# Fitting a helical minibinder to a SnoaL-like domain

How do you grip a surface that mixes aromatic rings and prolines with bare glycine backbone and charged side chains? Nonpolar patches reward close packing, while polar groups need a partner to replace any water they lose. That is the problem this site on a SnoaL-like domain protein from Caballeronia poses for a 67-residue minibinder.

Target sequence: MNIQRSQKTLASLIAAVILSAAHLPAHAAATHEFTDKDRQEVKDVFLRQAAAATAHDIVAFEGVFASAPAGQPDPVVLVARPYRFWGKPALIAHFKETFKGVWKFNPNVDSIKIIPLTADVAQLYAETQITGGPLDVPSKAAPYLVYEVAVRTAEGWRIAAIVPLAAQAQ

Starting binder: SEEERQRLAALKERAEEMVEKADYLSEEAIAEARSLEAQIEAAFDAGDLETTFELLFDLWSVKFMPN

Backbone model:
């Protein structure tokens, strides 16, 4: 009697462990894909970033960036040679001041390339003319190779990283 | 002319103030700005107003452009 009850208890424990292990890989491995709709949405959020920056619309501009998930680090970065901003508050504080002067961010739409890394993370490249400077001094557009990372969030695709590279050093 | 010189002196002081207030600049960008300020001072003191203006444009670019 005791041996049969011990065997039934052991078999029940083994079955529960097997079912739990089989469940986790299937749910983690293949829940969704990066689709043509996602590609268009990544393009659209980048174009909203460009339009908001050129219009000096700080509210619309902030809205294109990812928010930190609860209990997780802020994913937003801007990395350039003369300045680097870690987190959305620092980036927005900088652009609040920048929008008091001349600032235009004018991408060549035909240059846009979007390359997914996962279903939820995409790289974006765009050749972009950037103009910046004080209001009462002449300013010129300069060419940049702009690299960005977009991420899928509960609110849709949002920008997480901006790396503007000067296209001409001379 | 003395009028041009006085205008450039005011622009020089304003540009230096703008860079000084830009507390976000990297150490490399600050070093570049200080080098440009020294060159501006030298060109201004020499009466080379064209070079002074060109260097002032470069100094503003350090603050504004993501070069």
């Amino acid at each position: 009697m005791n041996i049969q009850r011990s065997q039934k208890t052991l078999a029940s424990l083994i079955a529960a462990v097997i079912l739990s292990a089989a469940h986790l890989p299937a749910h983690a491995a293949a829940t969704h894909e990066f689709t043509d709709k996602d590609r268009q949405e990544v393009k659209d959020v980048f174009l909203r970033q460009a339009a908001a920056a050129t219009a000096h619309d700080i509210v619309a501009f902030e809205g294109v960036f990812a928010s930190a998930p609860a209990g997780q680090p802020d994913p937003v970065v801007l990395v350039a040679r003369p300045y680097r901003f870690w987190g959305k508050p620092a980036l927005i504080a900088h652009f609040k001041e920048t929008f008091k002067g001349v600032w235009k961010f004018n991408p060549n739409v035909d240059s846009i390339k979007i390359i997914p890394l996962t279903a939820d993370v995409a790289q974006l490249y765009a050749e972009t003319q950037i103009t910046g400077g004080p209001l009462d001094v002449p300013s010129k557009a300069a060419p940049y190779l702009v690299y960005e990372v977009a991420v899928r969030t509960a609110e849709g695709w949002r920008i997480a990283a901006i790396v503007p590279l000067a296209a001409q050093a001379q | 002319s003395e009028e041009e010189r006085q205008r450039l002196a005011a622009l020089k002081e304003r540009a230096e103030e703008m860079v000084e207030k830009a507390d976000y600049l990297s150490e490399e960008a600050i070093a570049e700005a200080r080098s440009l300020e020294a060159q501006i001072e030298a060109a201004f003191d020499a009466g080379d107003l064209e070079t002074t203006f060109e260097l002032l444009f470069d100094l503003w670019s350090v603050k504004f452009m993501p070069n």

Every structure and binding effect here is computed rather than measured. Each variant is built on the running best, initially the starting binder, and compared with it.

## R14H, W60V and P66N

In the presence of R14H, W60V and P66N, predicted binding appears greatly diminished. In the starting binder, Arg14 in helix 1 forms a salt bridge with target Asp136, Trp60 in helix 3 rests on target Pro134 and Val137, and Pro66 in the tail meets target Tyr83, Tyr144 and Pro164. The variant has no reliable pose, so the effects of lost charge and lost packing cannot be separated.

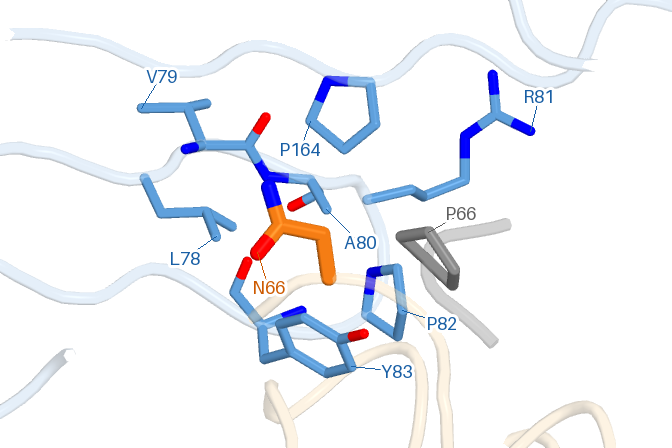
P66N laid onto the earlier pose near target Pro82, Tyr83 and Pro164, with the old side chain gray, the new one orange and target residues blue. In every panel, a dashed line is a polar contact in that particular model; the text counts only contacts that most of the models share.

## Y24V and P66F

Y24V and P66F may render the binder far less potent in predicted binding than the running best. Binder Tyr24, in a loop, lies against target Tyr83, Phe85 and His94. Valine plausibly lacks the reach for those rings, while phenylalanine removes proline's constraint on the tail. Without a trustworthy pose, either could be responsible.

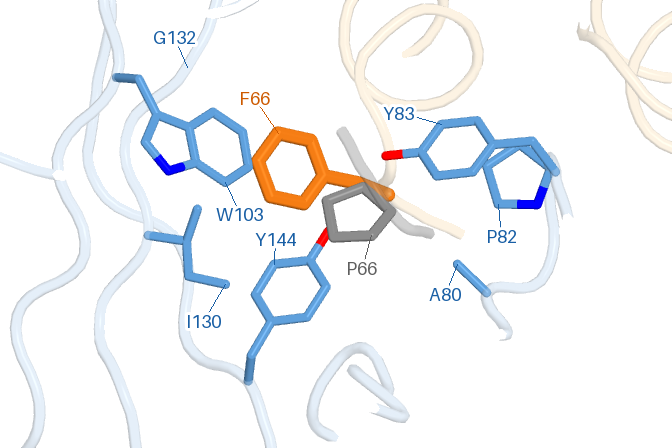
P66F with target Tyr83, Trp103, Ile130 and Tyr144.

## N67M

Next comes N67M, and the predicted call is sharply reduced binding. The binder's terminal Asn67 hydrogen-bonds to target Tyr144 and, through its backbone, to target Arg81. Methionine is longer and lacks the polar amide, which may suit this spot poorly, though the variant cannot be placed with confidence.

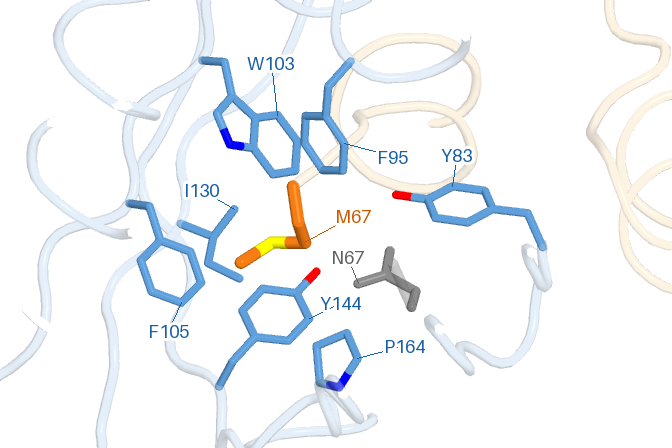
N67M laid onto the earlier pose near target Tyr83, Trp103 and Tyr144.

## S26N and F57Y

When S26N and F57Y are introduced, the modelled complex is tighter. In the binder's loop, Asn26 keeps serine's hydrogen bonds to the backbone of target Arg81 and Pro82 and adds packing against that proline. In helix 3, Tyr57 retains the contact with target Lys140 and also reaches Gly133.

Binder Trp60 trades target Val137 for Trp103, Gly132 and Gly133, while binder Met18 and Phe64 leave target Pro134 and Gly132, respectively. Glycine lets rings approach the backbone closely, which may explain the gain, but neither edit is isolated. Both carry forward.

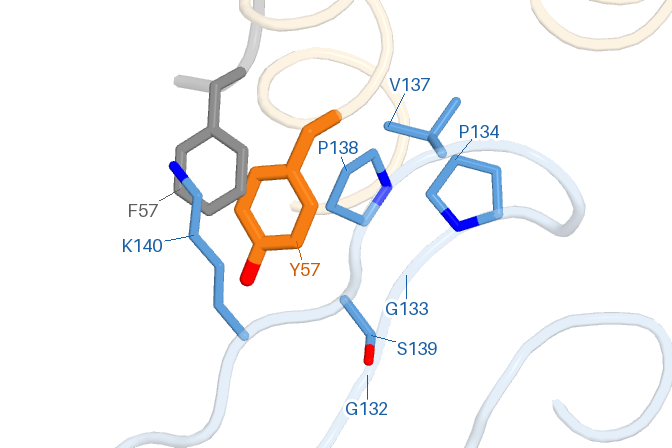
F57Y beside target Gly133, Pro134 and Lys140.

## Y57L and N67S

Following Y57L and N67S, the target is expected to be bound worse than by the running best. Binder Leu57 touches target Pro134 in place of Gly133 and Lys140. Binder Ser67 keeps the backbone bond to target Arg81 but only leans on Tyr144, and binder Trp60 loses target Trp103. The missing ring and the missing hydrogen bond could both contribute.

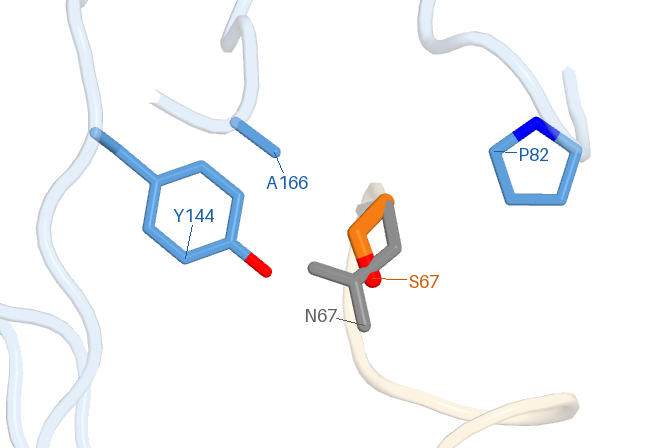
N67S with target Pro82, Tyr144 and Ala166.

## W60T

With W60T present, computed binding appears severely diminished. Binder Trp60 spans target Trp103, Gly132, Gly133 and Pro134, and the threonine variant yields no dependable pose. A small branched side chain probably cannot replace the broad indole face, and it is also less comfortable in a helix.

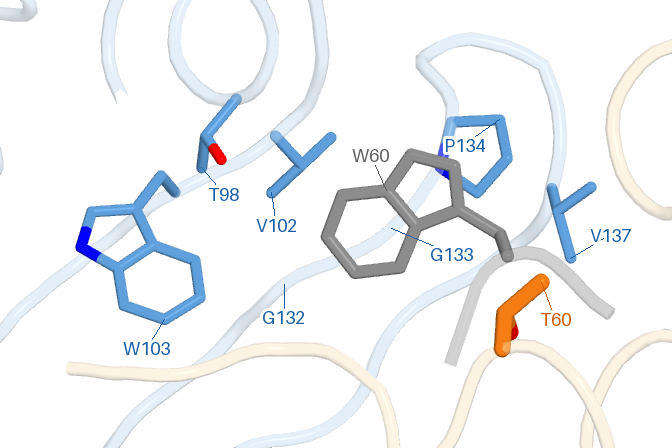
W60T near target Trp103, Gly132, Gly133 and Pro134.

## R14Y

R14Y is predicted to leave the binder about as potent as the running best. In this background, binder Arg14 only grazes target Leu135 and Asp136, and tyrosine finds no lasting contact. There seems to be little to lose, and the edit is not kept.

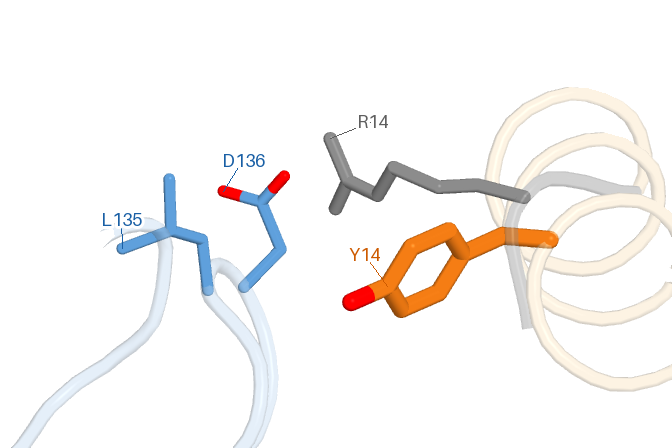
R14Y beside target Leu135 and Asp136.

## N26M and N67D

For N26M with N67D, the predicted call is reduced binding. Binder Met26 keeps its contacts with target Pro82 and reaches Arg84, but loses the hydrogen bond to the Arg81 backbone. Binder Asp67 gives up its bonds to target Arg81 and Tyr144 and rests against Gln170. Added packing, including binder Pro66 on target Tyr83, apparently does not repay those polar losses.

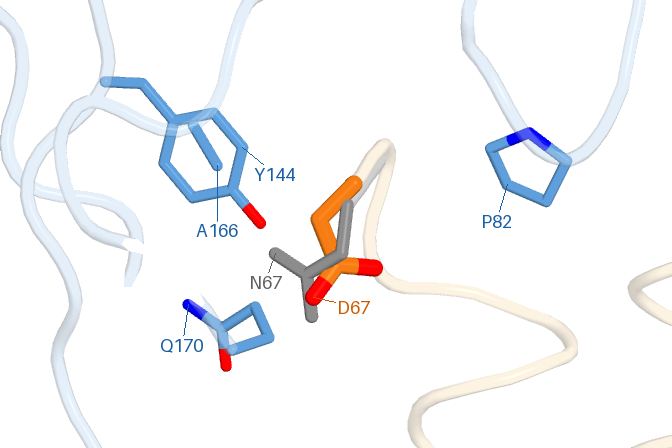
N67D with target Tyr144, Ala166 and Gln170.

## E16Q

When E16Q is introduced, the predicted complex is much tighter. Neither glutamate nor glutamine at this helix 1 position holds a contact with the target, but binder Arg14 regains its salt bridge with target Asp136. Removing a negative charge may act indirectly on the helix or its electrostatics, although the contacts do not explain so large a gain. E16Q joins the running best.

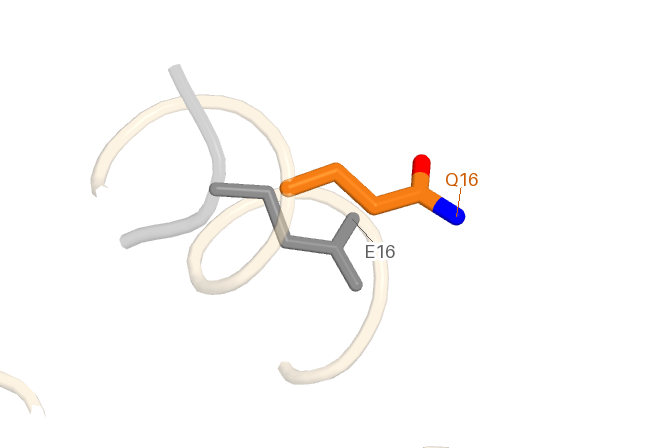
E16Q, with no target residue close enough to draw.

## F53R, Y57E and N67T

Following F53R, Y57E and N67T, the target is predicted to be bound far worse. In helix 3, Arg53 loses phenylalanine's contact with target Val137. Binder Glu57 touches that valine but abandons target Gly133, Lys140 and a hydrogen bond to the Gly132 backbone. Binder Thr67 bonds to target Arg81 instead of Tyr144.

The binder's Arg14 salt bridge also goes, as does its Ala29 contact with target Pro82. Swapping rings for charges probably costs packing, but the blame cannot be divided.

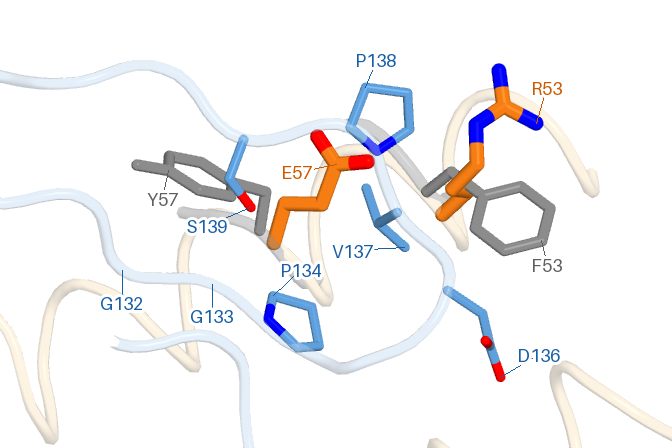
Y57E and F53R near target Gly132, Gly133 and Val137.

## A29K, F64R and M65D

In the presence of A29K, F64R and M65D, modelled binding appears drastically diminished. Beforehand, Ala29 in helix 2 touches target Pro82, Phe64 in helix 3 lies against target His94, Glu97 and Thr98, and Met65 in the tail nestles among target Trp103, Ile130 and Tyr144. No credible pose emerges. Each edit puts a charge where a nonpolar group packs, so the cost of shedding water is a likely factor.

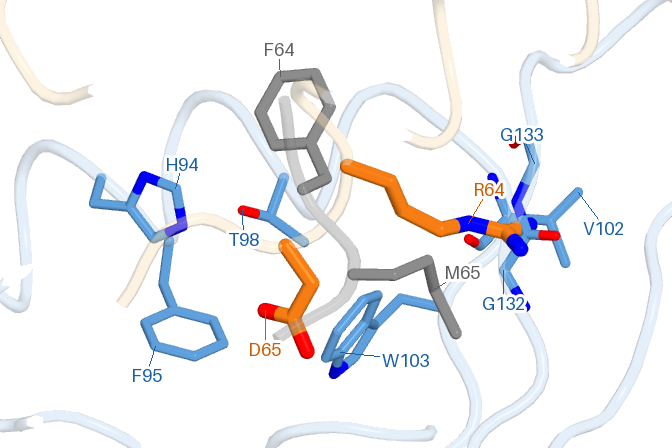
M65D and F64R laid onto the earlier pose near target His94, Thr98 and Trp103.

## L49F

L49F may make the binder much less potent than the running best, according to the prediction. Neither side chain at this helix 3 position steadily touches the target. Binder Tyr57 loses its hydrogen bond to the backbone of target Gly132, but that small change does not readily explain the drop.

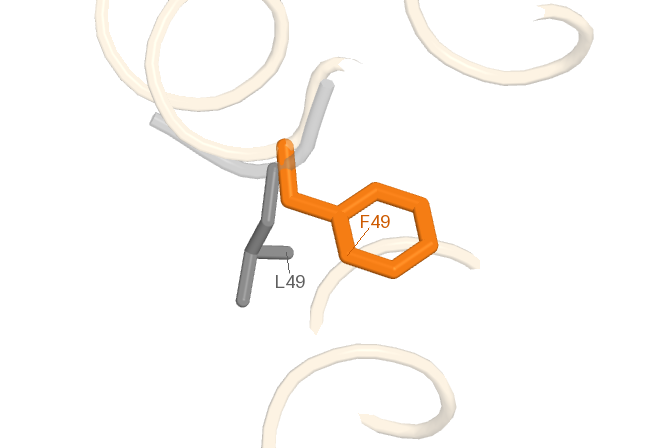
L49F, with no target residue within drawing range.

## M18L and I30R

Taking M18L and I30R together, the predicted call is strongly reduced binding. Neither original residue, in helices 1 and 2 respectively, has a stable target contact. Binder Leu18 merely brushes target Glu97, and binder Arg30 finds no target partner. Binder Glu28 loses its salt bridge with target Arg81, which may outweigh the new contacts of binder Asn26 with target Pro82 and binder Phe53 with target Pro138.

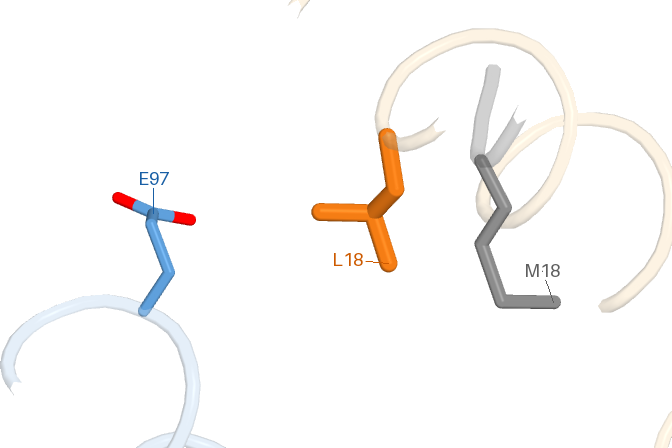
M18L beside target Glu97.

## Y57E, W60L and P66M

When Y57E, W60L and P66M are introduced, the computed complex is far weaker. The binder loses both rings that cover target Gly133, along with the proline seated against target Ile130, Tyr144 and Pro164. The new pose is too uncertain to read, but leucine and methionine may be poor shape substitutes despite being nonpolar, and glutamate adds a charge.

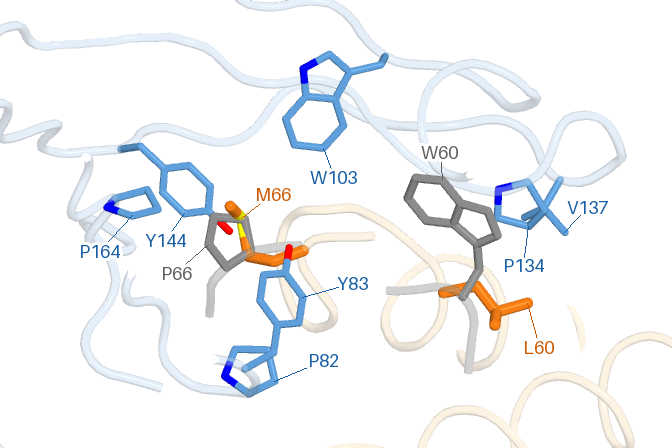
P66M and W60L with target Trp103, Pro134, Tyr144 and Pro164.

## R14T and M65D

Following R14T and M65D, the target is expected to be held much more weakly. Threonine cannot reproduce binder Arg14's salt bridge with target Asp136, and aspartate brings a charge to binder Met65's seat among target Trp103, Ile130 and Tyr144. Both are plausible costs, with no convincing pose to distinguish them.

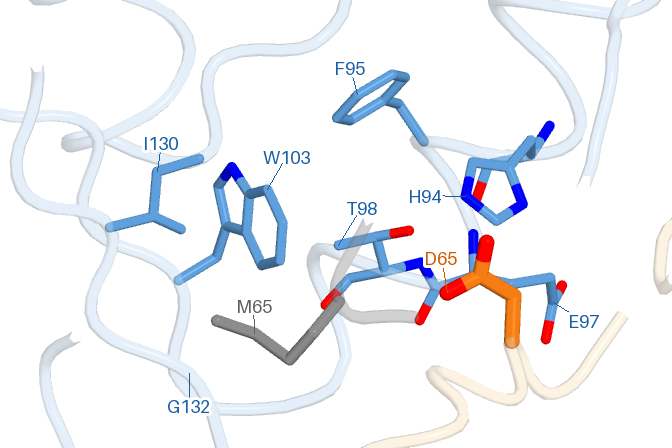
M65D laid onto the earlier pose near target Trp103, Ile130 and Gly132.

## L49F, F53E and K63V

In the presence of L49F, F53E and K63V, predicted binding appears enhanced. All lie in helix 3. Binder Glu53 keeps the contact with target Val137 and adds Pro138, binder Val63 skims target Tyr83 and His94 just as lysine does, and binder Phe49 stays off the interface.

Elsewhere, binder Arg7 gains a hydrogen bond to the backbone of target Asp136, and binder Lys21 pairs with target Glu97, albeit near the like charge of Lys100. Binder Ala29 leaves target Pro82, and binder Tyr57 again loses its bond to target Gly132, so that bond seems dispensable. Since L49F alone fares badly, its companions presumably offset or accommodate it. All three carry forward.

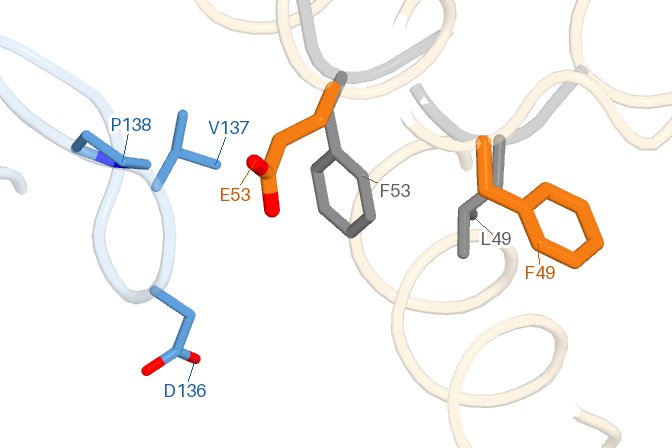
F53E and L49F with target Asp136, Val137 and Pro138.

## The resulting design

The overall best combines E16Q, S26N, L49F, F53E, F57Y and K63V. It is predicted to bind far better than the starting binder, with a confidently modelled interface.

Final sequence: SEEERQRLAALKERAQEMVEKADYLNEEAIAEARSLEAQIEAAFDAGDFETTEELLYDLWSVVFMPN

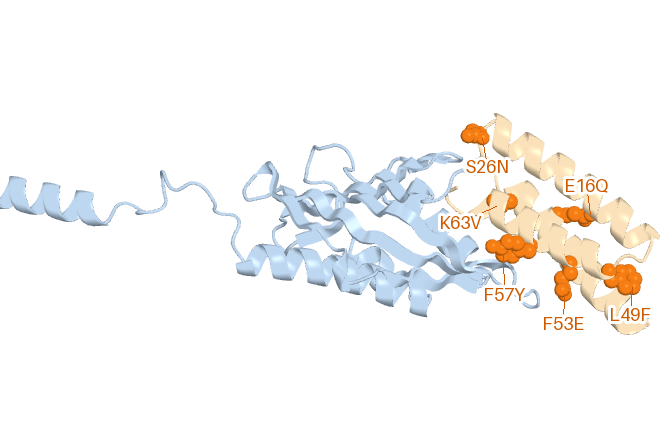
The whole final complex, with the target pale blue, the binder pale orange and side chains that differ from the start as orange spheres.

## What this target wants from a binder

The predictions favor broad aromatic side chains over the target's Gly132 to Pro134 stretch, supplied by binder Trp60 and Tyr57. They also favor keeping the packing of binder Tyr24, Phe64, Met65 and Pro66 around target Tyr83, His94, Trp103 and Tyr144, although those binder positions are only edited in combinations.

Around this core, the predictions prefer asparagine at binder positions 26 and 67, for hydrogen bonds to target Arg81, Pro82 and Tyr144. Binder Arg14, Lys21 and Glu28 supply complementary charges for target Asp136, Glu97 and Arg81, respectively.

The changes to avoid, by these predictions, are shrinking binder Trp60, replacing the terminal asparagine and, more tentatively, putting charges at binder positions 57, 64 or 65. Positions off the interface deserve attention too: glutamine is favored over glutamate at binder position 16, while the predicted effect of phenylalanine at 49 depends on the edits that accompany it.